Substitutions in a minibinder designed against the pilus protein PilO2

The target is the type 4b pilus protein PilO2 of Arsenophonus nasoniae.

Target sequence: MRHFTPSADTRALPEADNQIQRLTTFAQRMRLPINLQEDDNRQVSANGEERIMPWRSFSFSLETAIPPTLLFDELDDLGLRLHVITITLNQGRLSYRMEGKLYAKS

Starting binder sequence: SIEIDEKLIKKALKFAKEYKEKLFKEKGLPPENVDIDIKIELETEEGLFIPIILFYPPGYPNQRVIYPGHNESHYPRYKLEEILNN

Structure prediction before any mutation:
């Protein structure tokens, strides 16, 4: 599953404002500083062609000491697709950085 | 596709600690009292596991660098299947 790409038919995707609000509420409840930035919807293919995607894409990241296994269900319910988990062991303490994507309607 | 769960995280940490010990044995121990970090990147789309050994140089508390003895431009990259199957 190297390339998760939403279908060009975006009717199944959520409204961006709704998902951003849900994520913000989750972040406040969990007291998690979350970075969320909208991606450029213009992509360059392997052959150099430029396309405008029919969906909106947001890059998500957060850092926490909370074990990710305690967060996976909620993140999945929010529609977040995790791409990278970075685990840092420093002086016997574990911390986690999670990065991923959220896709939404135009 | 490989699901990231508690079992995978524990195996990845064990592997990274063993990798650190091997690196120190082969390339030398760090100076005393240098803070050593183990960083593990788990990439789910390509199924990659990347252990990284870092330290803070003395006098540079904000500059985390790769422990000497890694290959200069390459971290070892492993398939997550390799970690799970050990």
């Amino acid at each position: 599953m190297r390339h998760f790409t939403p279908s060009a038919d975006t009717r199944a995707l959520p409204e961006a404002d709704n998902q951003i609000q849900r994520l913000t509420t989750f972040a406040q409840r969990m007291r998690l500083p979350i970075n969320l930035q909208e991606d450029d919807n213009r992509q360059v293919s392997a052959n150099g062609e430029e396309r405008i995607m029919p969906w909106r894409s947001f890059s998500f990241s957060l850092e926490t000491a909370i074990p990710p296994t305690l967060l996976f269900d909620e993140l999945d319910d929010l529609g977040l697709r995790l791409h990278v988990i970075t685990i840092t062991l420093n002086q016997g303490r574990l911390s986690y950085r999670m990065e991923g994507k959220l896709y939404a309607k135009s | 596709s490989i699901e990231i769960d508690e079992k995978l995280i524990k195996k990845a940490l064990k592997f990274a600690k063993e990798y650190k010990e091997k690196l120190f044995k082969e390339k030398g121990l760090p100076p005393e009292n240098v803070d050593i970090d183990i960083k593990i990147e788990l990439e789910t789309e390509e199924g990659l596991f990347i252990p990284i050994i870092l330290f803070y140089p003395p006098g540079y508390p904000n500059q985390r660098v790769i422990y000497p003895g890694h290959n200069e431009s390459h971290y070892p990259r492993y398939k997550l299947e390799e970690i799970l199957n050990n």

All structures and effects described here come from computation and not from experiment.

The first mutant of the binder is S1G + T44V, with the starting design as the parent sequence. S1 grazes target M1, while T44, in a loop, hydrogen bonds to the backbone of target L82 and H83 and packs against H83. Predicted binding trails far behind that of the parent sequence, and no reliable pose emerges. Valine has the shape of threonine but lacks its hydroxyl, so a lost hydrogen bond is a plausible cause, although S1G may contribute.

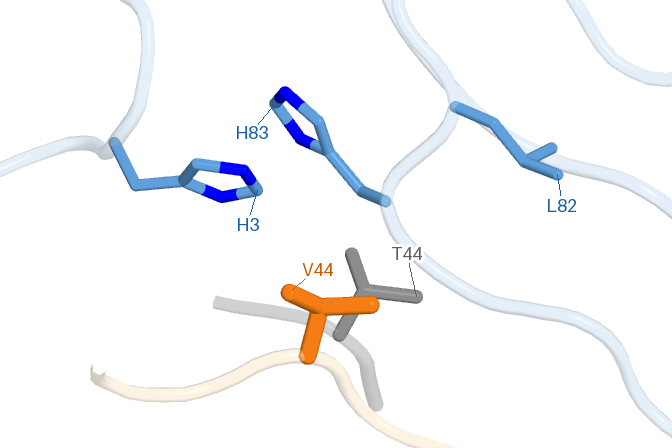
T44V beside target H3, L82 and H83, with the old side chain in gray, the new one in orange and target residues in blue. Each close-up shows one of several predicted models, with close polar atoms joined by dashes; some don't hold up in repeat predictions, and the text doesn't count them.

In K17I + E45Q, the first helix loses a lysine that only brushes target L89, and a loop loses a glutamate that packs against and hydrogen bonds with target R2 and H83. Modelled binding deteriorates sharply, leaving the binder's position uncertain. Glutamine can still form hydrogen bonds but has no negative charge, which may matter beside these basic side chains.

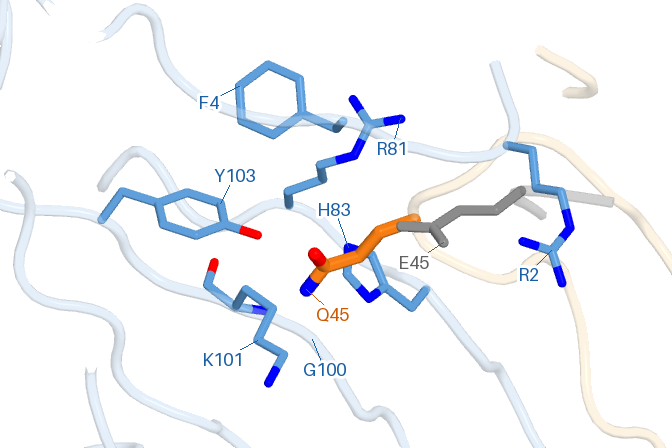
E45Q overlaid on the parent pose, near target R2, R81, H83 and K101.

I40W + L42F replaces two residues whose backbones pair with a target strand, at I87 and I85 respectively. This mutant is predicted to be a much weaker binder than the parent sequence and has no dependable pose. Backbone pairing requires close approach, which two large aromatic side chains could obstruct.

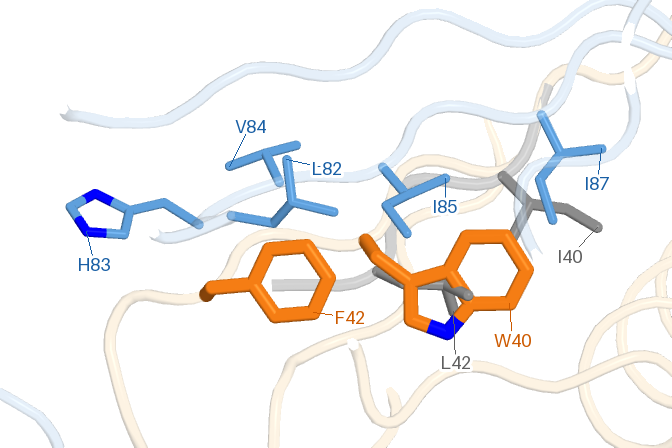
I40W + L42F overlaid on the parent pose, along target V84, I85 and I87.

L13M + E43R alters a helix leucine resting on target L94 and a loop glutamate at the fringe of target H83 and V84. Computed binding falls short of that of the parent sequence, and the complex is poorly defined. Flexible methionine may pack less well than leucine, or the charge reversal may be unfavorable near the target's basic residues.

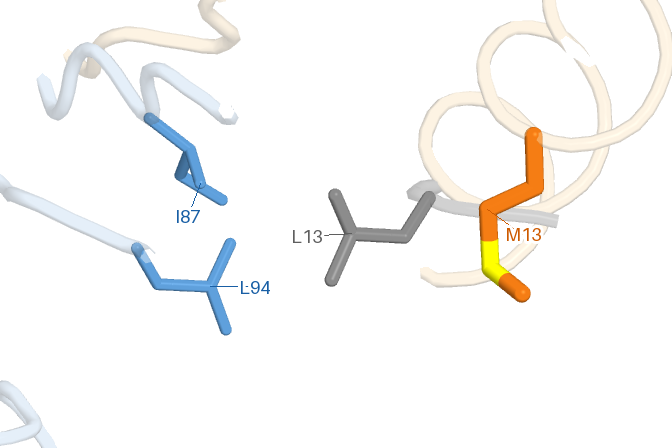
L13M overlaid on the parent pose, with target I87 and L94.

I9A + N85K changes binder I9, which packs against target I87, and binder N85, which has no lasting contact with the target. Relative to the parent sequence, predicted binding declines, and no convincing pose is found. Alanine probably leaves the hydrophobic side chain of target I87 less well covered.

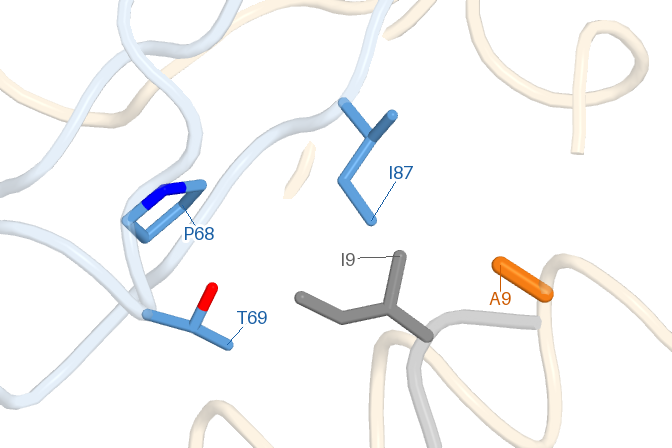
I9A overlaid on the parent pose, facing target P68, T69 and I87.

E6D + I36V shortens two side chains that lie just within reach of the target, E6 near T69 and I36 near L89. The mutant is a stronger binder in the model and becomes the parent sequence. D6 now hydrogen bonds to and packs against target T69, while V36 remains marginal. The shorter, less mobile aspartate may hold its carboxylate better placed for the threonine, though it is not tested alone.

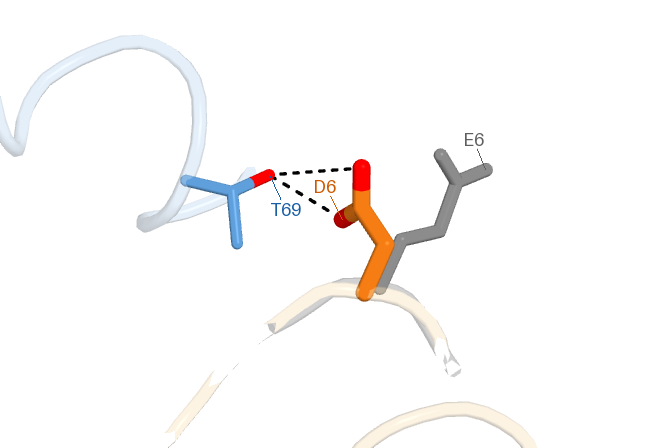
E6D next to target T69.

The next mutant is D35E + E43L + I66P. In the current parent, D35 hydrogen bonds to and packs against target Q91, E43 skims target H83 and V84, and I66 makes no steady contact. Predicted binding surpasses that of the parent sequence, and all three substitutions are carried forward. E35 keeps the Q91 contacts, P66 stays off the interface, and L43 packs against target V84. Nearby, binder L42 and T44 gain packing on target I85, and E45 on target H3. A nonpolar neighbor for V84 may settle this loop, but the credit belongs to the set.

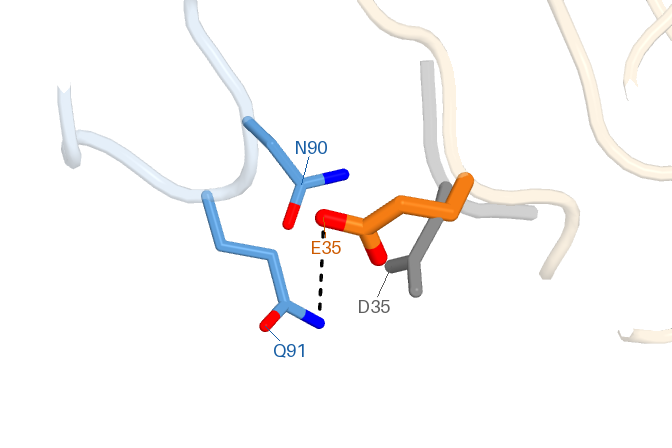
D35E beside target N90 and Q91.

I40T + E41Y acts on the binder's pairing strand, where I40 makes a backbone hydrogen bond with target I87 and E41 lightly touches target I85 and T86. Computed binding deteriorates greatly, with no trustworthy pose. Threonine suits a strand but brings a polar group toward the target's isoleucines, and tyrosine may add crowding.

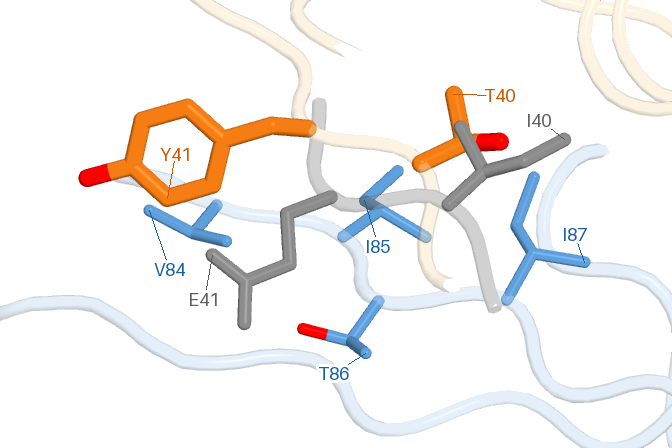
I40T + E41Y along target V84, I85, T86 and I87.

In D5L + L13F + E41R, the original D5 has only a glancing contact with target T69, L13 packs on target L94, and E41 borders target I85 and T86. The mutant is expected to be a far weaker binder than the parent sequence. Yet each new side chain finds partners on the target: L5 packs on T69 and F72, F13 on I87, L89 and L94, and R41 on T86. Meanwhile binder I4 leaves target F72 and I85, and D6 loses its hydrogen bond to T69. The new packing appears to displace more useful contacts.

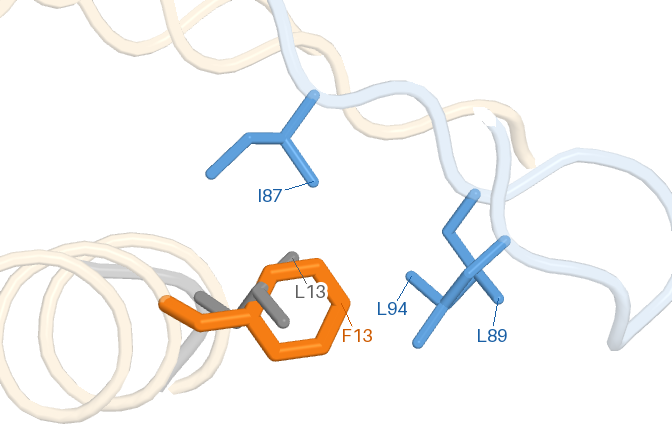
L13F among target I87, L89 and L94.

D5H + D37V replaces the same peripheral D5 along with D37, which hydrogen bonds to and packs against target N90. Modelled binding lags well behind that of the parent sequence, and the pose shifts. V37 retains the packing without the hydrogen bond, H5 lies against target F72, and the same I4 and D6 contacts disappear. In both mutants, residue 5 reaches F72 as I4 leaves it, which suggests that the two compete for this ring.

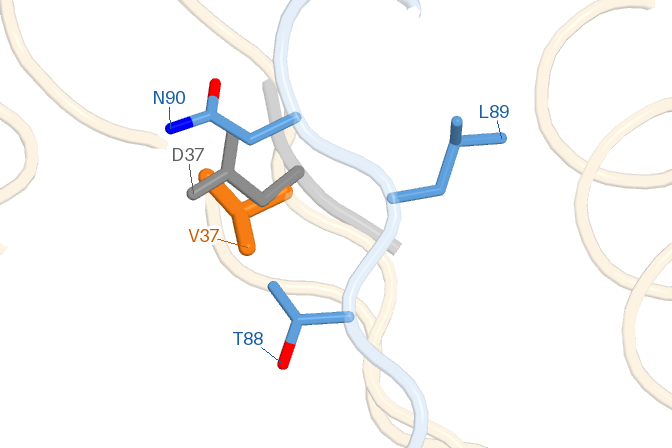
D37V beside target T88, L89 and N90.

K39Y + T44Q + E45Y involves three contacting residues. K39 packs on target T86, T44 hydrogen bonds to the backbone of target L82 and H83 and packs on H83 and I85, and E45 now hydrogen bonds to target H3 and the F4 backbone while packing on H3 and H83. Predicted binding drops steeply, and the binder cannot be placed with confidence. The larger replacements probably disrupt the loop's close polar fit.

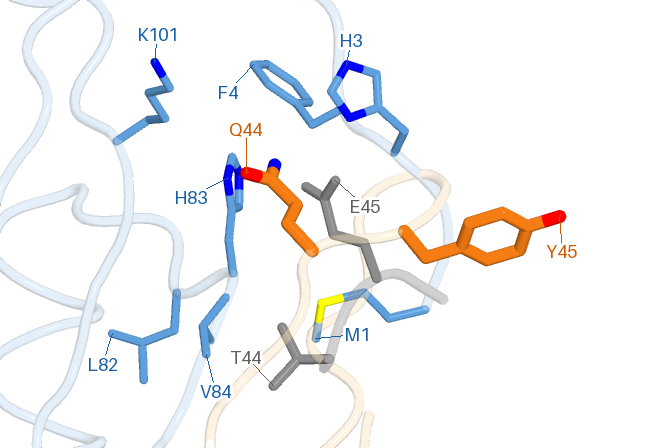
T44Q + E45Y overlaid on the parent pose, near target H3, F4, L82 and H83.

E45G + F49E removes that same glutamate side chain and alters F49, a residue of the second strand with no persistent target contact. By prediction this is a much poorer binder than the parent sequence, without a well-defined pose. Glycine cannot supply the side-chain contacts with target H3 and H83, and a charge at position 49 could also disturb the binder's own fold.

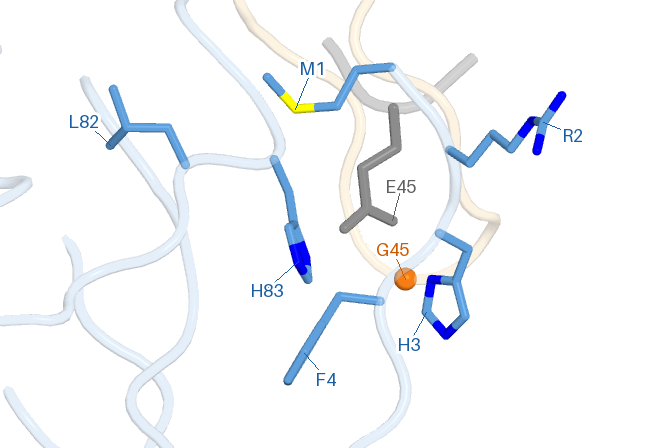
E45G overlaid on the parent pose, near target R2, H3, F4 and H83.

E41W + L42F + E45L changes the lightly engaged E41, the L42 that pairs with and packs on target I85, and E45 at target H3, F4 and H83. Computed binding falls far below that of the parent sequence, again with an uncertain pose. Aromatic crowding or loss of the carboxylate could be responsible. Every mutant lacking E45 fares badly, although each carries other substitutions.

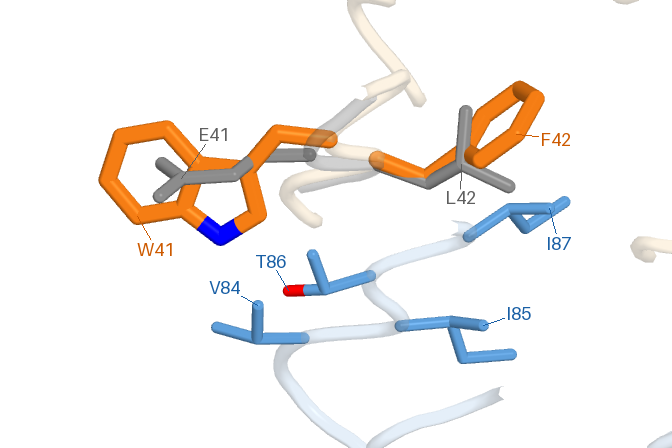
L42F + E41W along target V84, I85, T86 and I87.

In S1A + E35R, S1 has no stable contact in the parent, and E35 hydrogen bonds to and packs against target Q91. Predicted binding persists essentially unchanged, and the parent sequence is retained. A1 remains free of the target, and R35 keeps the packing but not the hydrogen bond. That bond seems to contribute little, since even a charge reversal is tolerated.

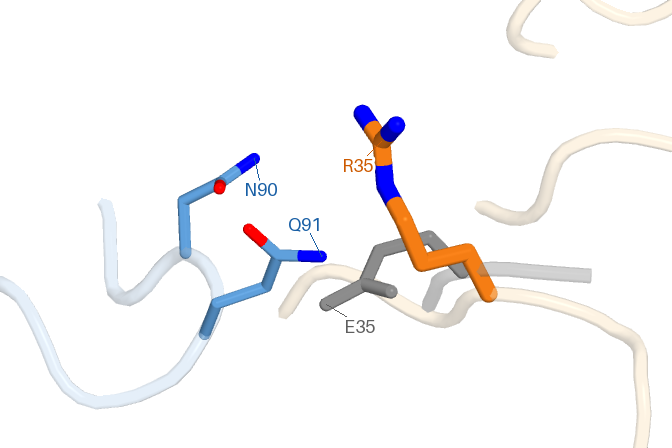
E35R beside target N90 and Q91.

I9F + E41D enlarges the helix residue that packs on target I87 and shortens the strand residue bordering target I85 and T86. The mutant is a stronger binder by computation and becomes the parent sequence. F9 spans target P68, T69, I85 and I87, whereas D41 just reaches target H83. The pose shifts, so that binder I38 pairs with target I87, D37 packs on target T88, and I2 hydrogen bonds through the backbone with target R2. The contacts of E35 with Q91 and of I4 with I85 are lost. The ring probably fills the space between the target's helix and strand, in keeping with the decline predicted for the I9A mutant, though E41D may also help.

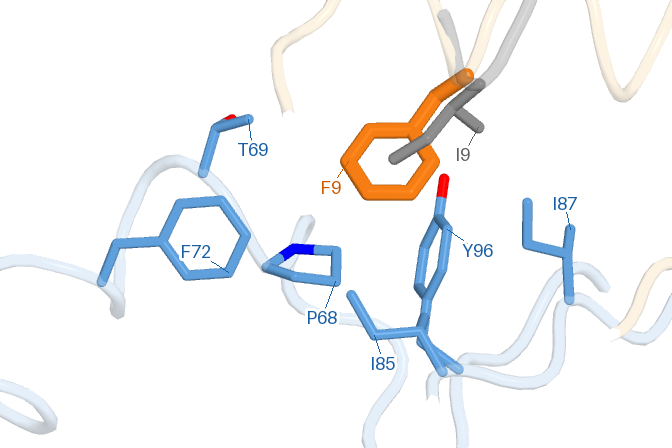
I9F among target P68, T69, F72, I85, I87 and Y96.

D5E + I38V lengthens D5, at the margin of target T69, and trims I38, which pairs with and packs against target I87. Predicted binding trails that of the parent sequence. E5 is still marginal and V38 keeps both kinds of contact, while binder I2 exchanges its hydrogen bond with target R2 for packing on F72. These contacts do not clearly explain the decline, though valine offers less hydrophobic surface.

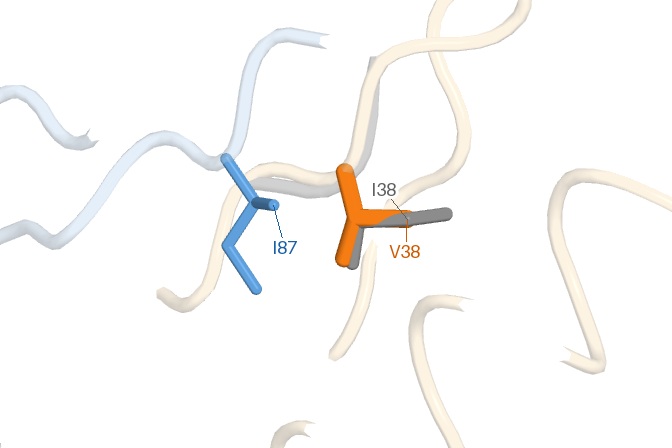
I38V against target I87.

The best design overall therefore carries E6D + I9F + D35E + I36V + E41D + E43L + I66P. It is predicted to bind far better than the starting design, with a confidently modelled interface.

Final binder sequence: SIEIDDKLFKKALKFAKEYKEKLFKEKGLPPENVEVDIKIDLLTEEGLFIPIILFYPPGYPNQRVPYPGHNESHYPRYKLEEILNN

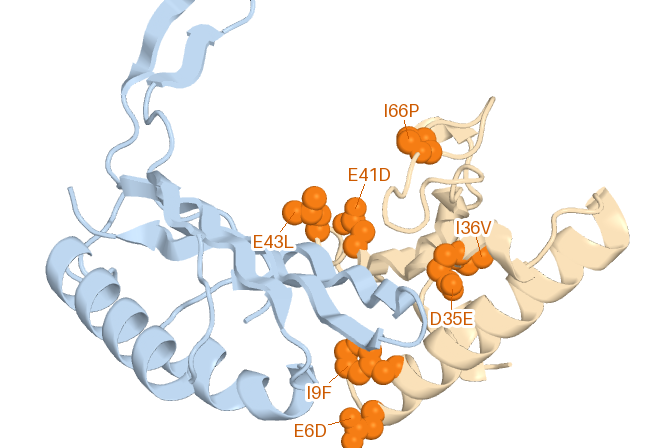
The final complex, with the target in pale blue, the binder in pale orange and side chains that differ from the start as orange spheres.

The predictions favor a binder that pairs its backbone with the target strand running from H83 to I87. In the final pose, binder I38, I40 and L42 pair with target I87, I85 and H83, each two residues along the strand from its starting partner. Aliphatic side chains suit these positions, and L43 extends the packing to target H3 and H83. Alongside, the models favor hydrophobic cover from an aromatic ring at position 9 between target P68 and I87, from I4 on target F72, and from L13 on target L94.

Short polar side chains suit the edges, with D6 hydrogen bonding to target T69 and D37 to target T88. T44 and E45 appear worth keeping near target H83 and the amino terminus, although that evidence comes from combined substitutions in the earlier pose. Position 35 appears permissive. The predictions disfavor mutants with aromatic bulk at positions 40 to 42, smaller side chains at 9 or 38, or a residue at 5 that competes with I4 for target F72.